Client: The target is the flagellar assembly factor FliW from Bacillales.

Target sequence: MQIETKFHGSLEIKDTDKWSFPKGLPGFEEEKEFTLLPIEGNDIFQVLQSTKTPAVAFIVANPYTLIDDYSFDIDEPTIELLGIQNPEDIMVLGVVSLKQPFENSTINLQAPLIFQLNNRKAKQMILNDNRFDIRQPIGKGGN

Starting minibinder sequence: MKEEVERLLSGESNTLVLETDDDPERREEVEEIAEELRRRGFAVAVFEFEENGELRFLYLIWRKR

Consultant: All structures and outcomes here are predicted rather than measured, and real binding may differ.

Client: What do the binder replacements V17Q and F47Y do together?

Consultant: Predicted binding is greatly reduced. In the starting design, V17 rests against the target's K99, Q100 and F102, and F47 against its hydrophobic F7, I39 and I59. The variant has no reliable placement. Both replacements add polar groups that may be costly to bury, but their effects cannot be separated.

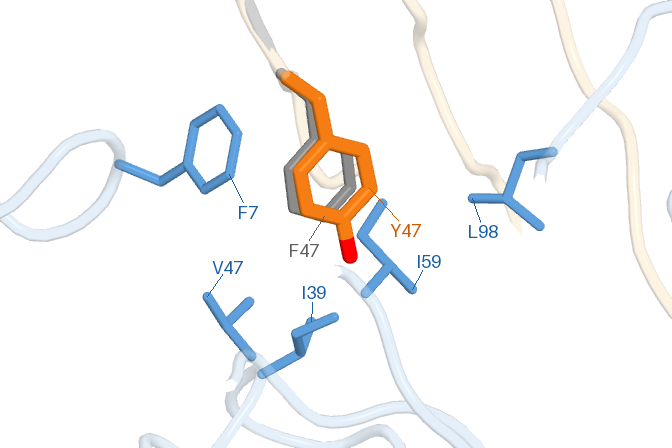
F47Y near target F7, I39 and I59, with the old side chain gray, the new one orange and target residues blue. The close-ups each come from a single predicted structure, whose polar contacts are dashed; the discussion ignores those that don't recur across predictions.

Client: What about E19L, in the first strand?

Consultant: Predicted binding is essentially unchanged, so the starting design remains the current lead. Either residue touches target Q100 and hydrogen-bonds to it through the binder's backbone, which may explain why leucine is tolerated.

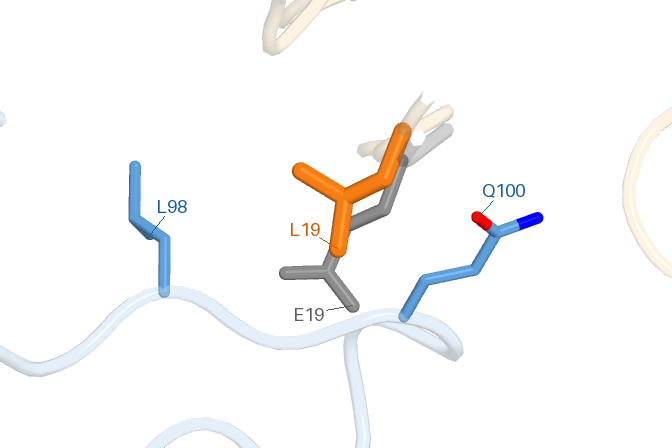
E19L beside target L98 and Q100.

Client: And F47D, in the second strand?

Consultant: It ranks far worse. A ring that meets target F7, I39 and I59 gives way to a short, charged side chain, and no dependable complex emerges. Aspartate probably covers this oily patch poorly and resists leaving water.

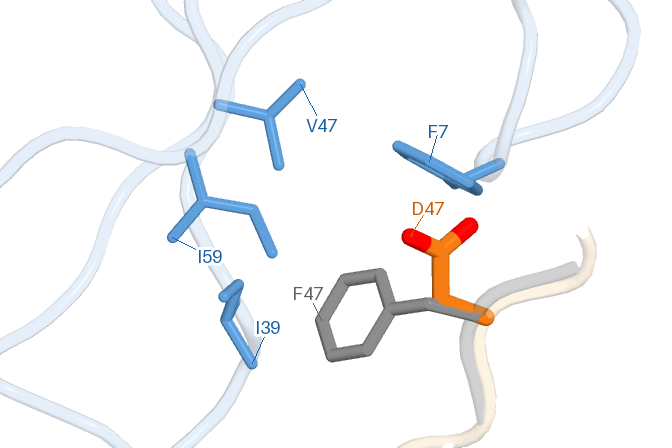
F47D with target F7, I39, V47 and I59.

Client: How does E12D with L18H fare?

Consultant: Computed binding goes down. In the current lead, loop residue E12 has no consistent target contact, and first-strand L18 only grazes target Q100. The variant's placement is uncertain, and those sparse contacts don't explain the loss.

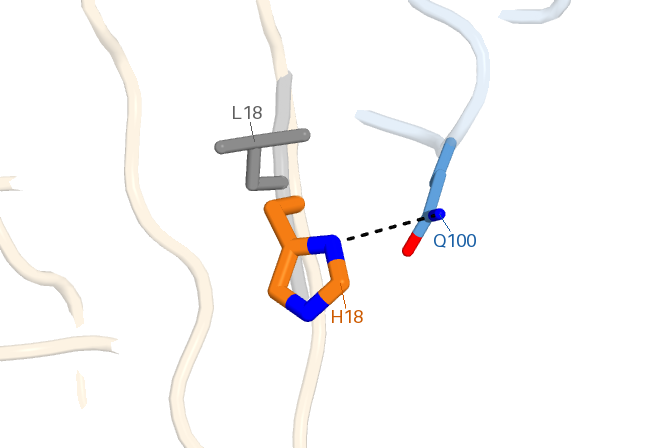
L18H beside target Q100.

Client: What does L18Q do alone?

Consultant: This variant is predicted to bind worse. Glutamine turns leucine's glancing contact into a hydrogen bond with target Q100, but the binder's E4 loses its own bond to that residue. The new bond may simply displace a more useful one.

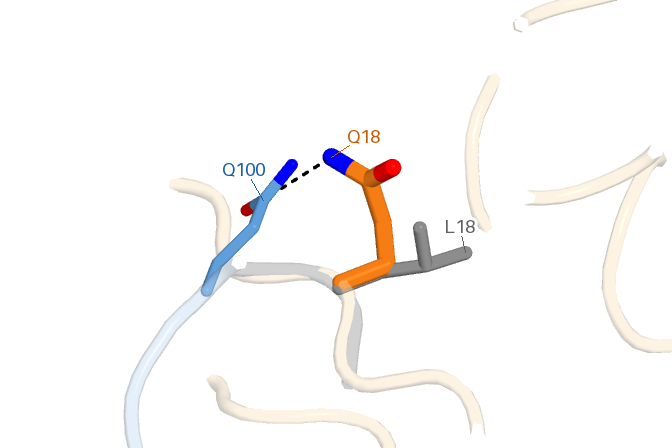
L18Q beside target Q100.

Client: Suppose L18T is paired with L58W?

Consultant: Computed binding drops steeply. Beforehand, L18 skims target Q100 and L58, in the third strand, lies against target L98; afterwards, the contacts are unclear. Tryptophan may be too bulky there, though L18T could also contribute.

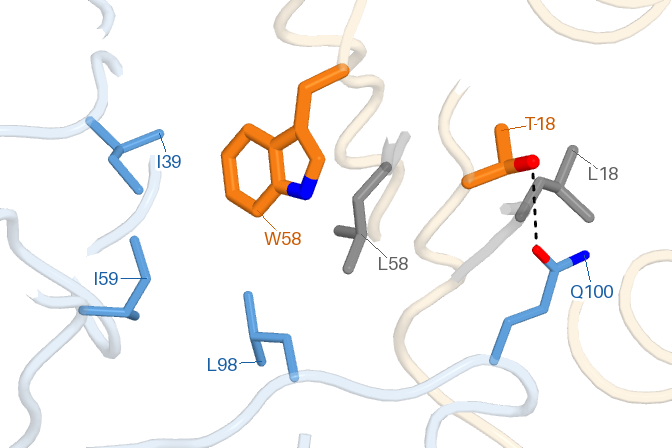
L58W and L18T with target I39, I59, L98 and Q100.

Client: And L58V?

Consultant: It ranks better and becomes the current lead. Valine keeps leucine's contact with target L98, so the contacts alone don't explain the gain. A smaller hydrophobic side chain may fit more comfortably, and valine generally suits strands.

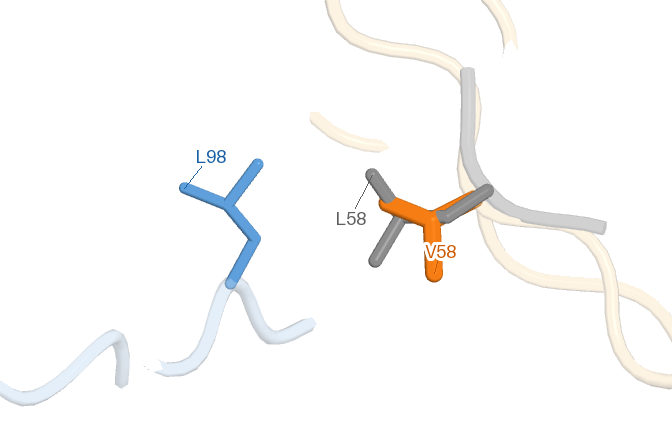
L58V beside target L98.

Client: What happens with E48W and K64R?

Consultant: Predicted binding is improved, and both carry forward. E48, in the second strand, hardly reaches target K6 and F7, whereas W48 lies against both and hydrogen-bonds to K6 through its own backbone. Its broad ring plausibly suits phenylalanine and the hydrocarbon part of lysine. Binder loop position 64 has no steady contact either way, which points toward W48, although neither replacement is tested alone.

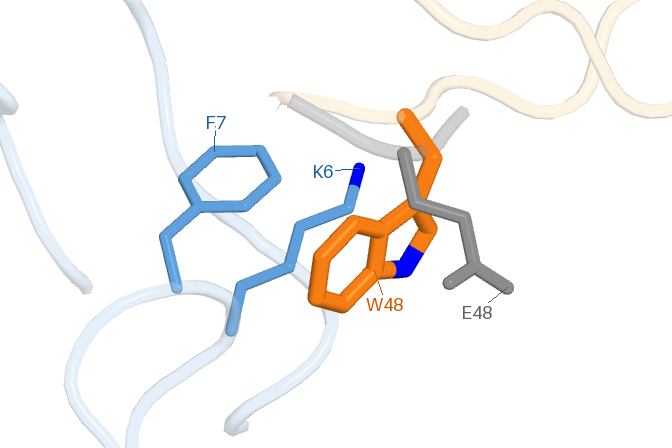
E48W with target K6 and F7.

Client: How about T15F with V17I?

Consultant: The pair ranks far below the current lead. The binder's first-strand T15 and V17 both touch target F102, and V17 also meets target K99 and Q100. With larger side chains, the binder cannot be placed reliably. Crowding is a reasonable guess, from either replacement or both.

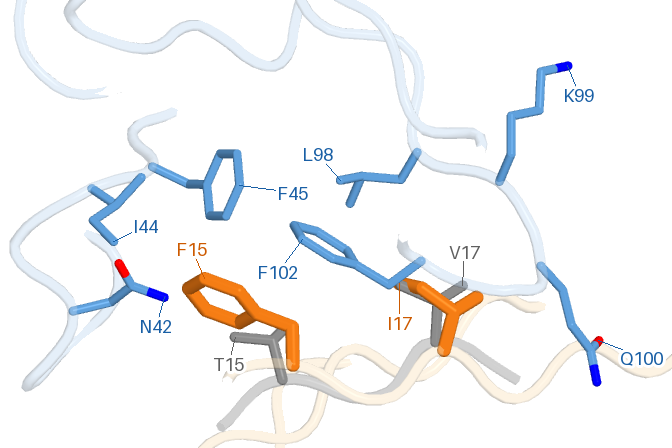
V17I and T15F with target F45, K99, Q100 and F102.

Client: What of V17D with R65H?

Consultant: Predicted binding falls sharply, and the arrangement of the complex is uncertain. Aspartate puts a charge where V17 nestles against target K99, Q100 and F102. Histidine, being mostly neutral, is unlikely to preserve the salt bridge from binder loop residue R65 to target D43. Either could hurt.

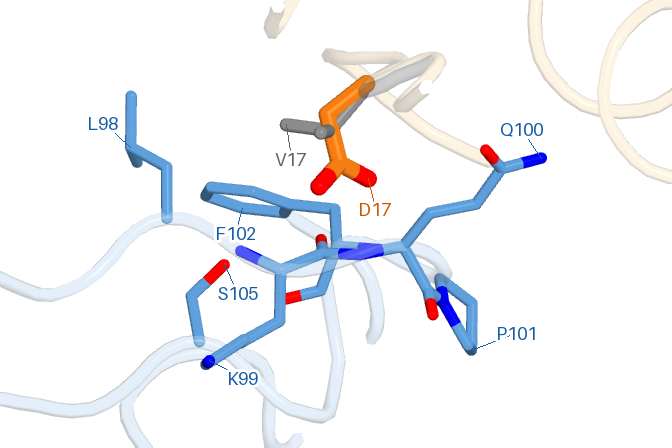
V17D with target L98, K99, Q100 and F102.

Client: And E4V, in the first helix?

Consultant: That ranks worse. E4 hydrogen-bonds to target Q100 and rests on P101, while valine merely brushes P101. The position appears to benefit from glutamate's reach and its ability to accept a hydrogen bond.

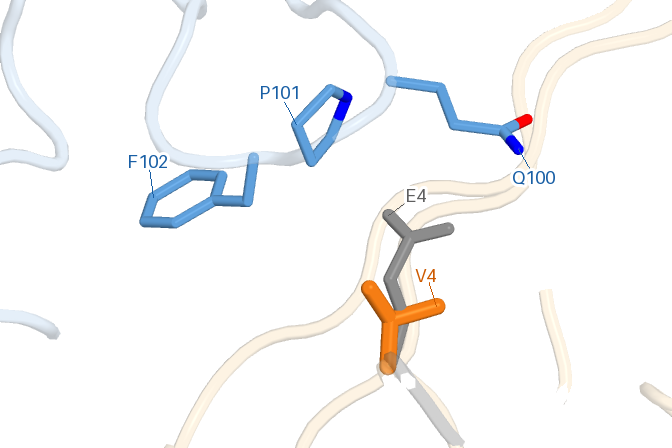
E4V with target Q100, P101 and F102.

Client: What comes of L37A with F49I?

Consultant: Computed binding goes down a long way, with no trustworthy placement. In the current lead, second-strand F49 touches target I59, while L37, in the second helix, makes no lasting target contact. Losing the ring may weaken the interface, or alanine may loosen the binder's own fold.

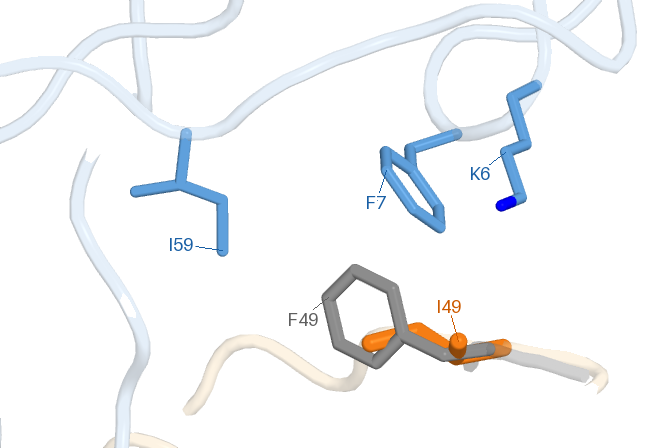
F49I with target K6, F7 and I59.

Client: And E12V together with R56K?

Consultant: Predicted binding is about the same, so neither is kept. Binder position 12 trades a faint contact with target N143 for one with G142. Third-strand R56 sits near the similarly charged target K99, whereas K56 has no regular contact, and the salt bridge from binder R7 to target E103 disappears. Less repulsion might offset that loss.

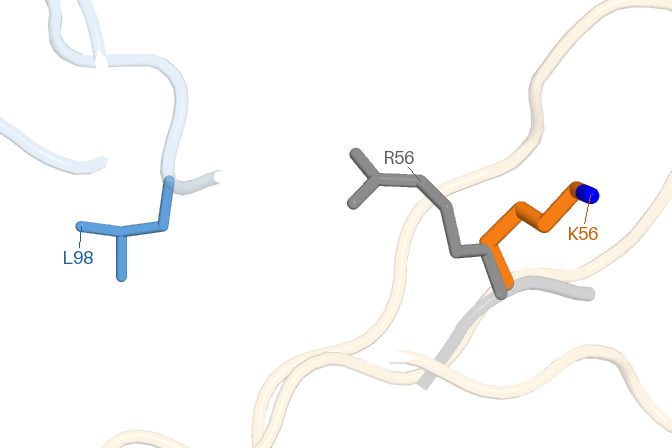
R56K near target L98.

Client: How do F47A and F49V compare with the current lead?

Consultant: They rank far worse. The two binder rings together cover target F7, I39, I59 and L98, and without them no convincing complex is predicted. Alanine and valine are nonpolar too, so size and shape probably matter at one or both positions.

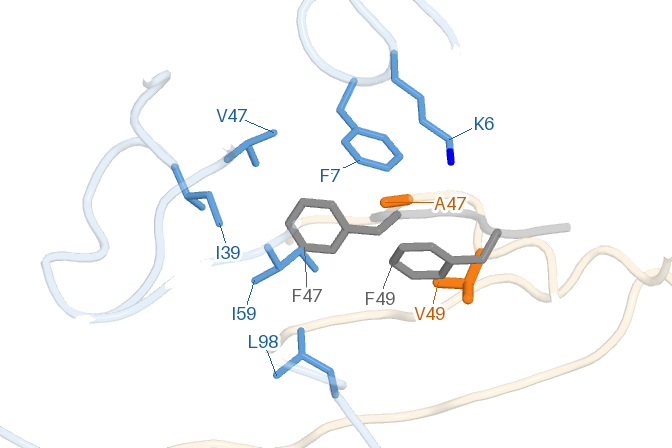
F47A and F49V with target F7, I39, I59 and L98.

Client: What about M1P with W62Y?

Consultant: Predicted binding is greatly improved, and both join the current lead. Third-strand W62 touches target I39, G41 and N42 and hydrogen-bonds to the backbone of G41. Y62 keeps those neighbors, adds target E40 and bonds to its backbone instead. Binder R65 also gains a backbone-to-backbone hydrogen bond with target G41, so the slimmer ring may let this loop fit more closely. Binder position 1 only grazes target Q100 before and after, but a contribution from proline cannot be excluded.

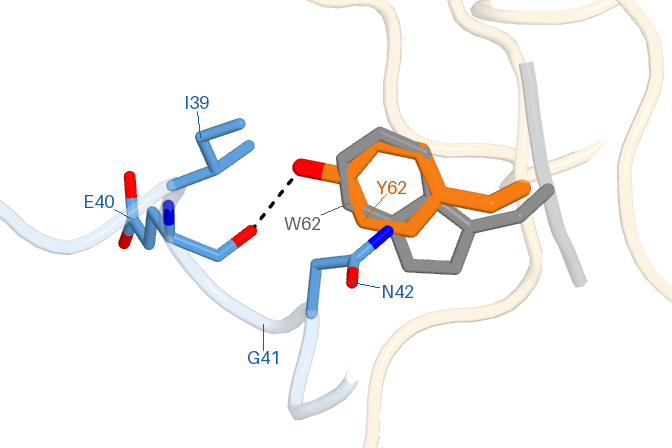
W62Y with target I39, E40, G41 and N42.

Client: And F47E?

Consultant: It is predicted to bind far worse. F47's contacts with target F7, I39, I59 and L98 give way to an uncertain placement. Glutamate is longer than aspartate, yet its charge seems similarly unsuited to this hydrophobic patch.

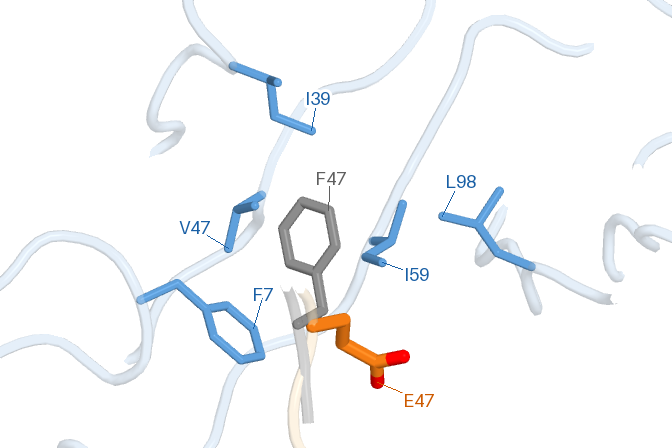
F47E with target F7, I39, I59 and L98.

Client: What do T15I and L18Y do?

Consultant: Computed binding goes down markedly. In the current lead, T15 sits against target F102 and L18 scarcely meets target Q100; the variant's contacts cannot be trusted. Extra bulk at either position, or the loss of threonine's hydroxyl, might be responsible.

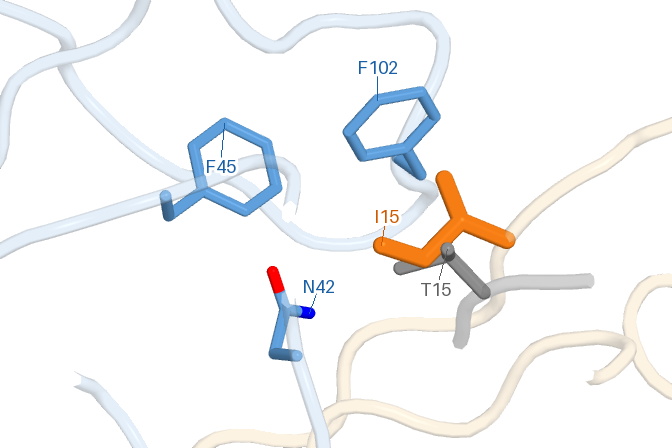
T15I with target N42, F45 and F102.

Client: And T15L with E19N?

Consultant: This variant ranks far worse, with no clear bound arrangement. T15 touches target F102, while E19 lies along target K99 and Q100, with hydrogen bonds to Q100 involving each residue's backbone. Leucine may crowd F102, or the shorter asparagine may lose contact. The earlier tolerance of E19L casts some suspicion on T15L without isolating it.

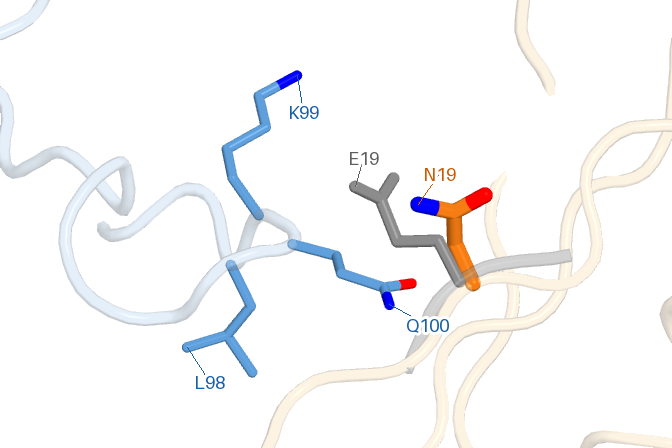
E19N with target L98, K99 and Q100.

Client: Which design ranks best overall?

Consultant: The one carrying M1P, E48W, L58V, W62Y and K64R. It ranks far better than the start, and its interface is predicted with confidence.

Final sequence: PKEEVERLLSGESNTLVLETDDDPERREEVEEIAEELRRRGFAVAVFWFEENGELRFVYLIYRRR

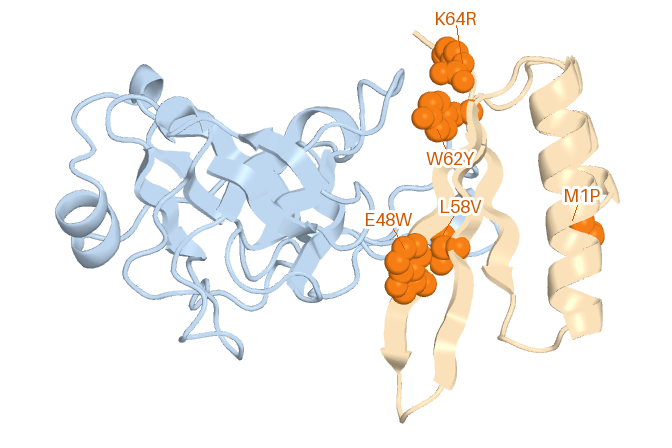
The whole final complex, with the target pale blue, the binder pale orange and side chains that differ from the start as orange spheres.

Client: What does this target want from a binder?

Consultant: The predictions favor a hydrophobic center, with binder F47 and F49 covering the patch formed by target F7, I39, I59 and L98. Beside them, a compact aliphatic V58 meets target L98, and L60 meets target F45 and L98. Small, branched T15 and V17 fit against target F102. The best design also has a broad aromatic W48 against target K6 and F7, and a hydrogen-bonding aromatic Y62 along the target's I39 to N42 loop, though each arrives with a second replacement.

Around that center, the predictions favor polar links from binder E4 to target Q100 and from the backbone of binder R65 to target G41. Binder R7 pairs with target E103, though that bridge may be dispensable, and position 19 keeps its backbone bond to target Q100 as either glutamate or leucine.

They argue most directly against a negative charge at binder position 47, valine at 4 and glutamine at 18. Paired replacements also suggest avoiding larger residues at 15, polar or larger ones at 17, tryptophan at 58, and the loss of either phenylalanine at 47 or 49.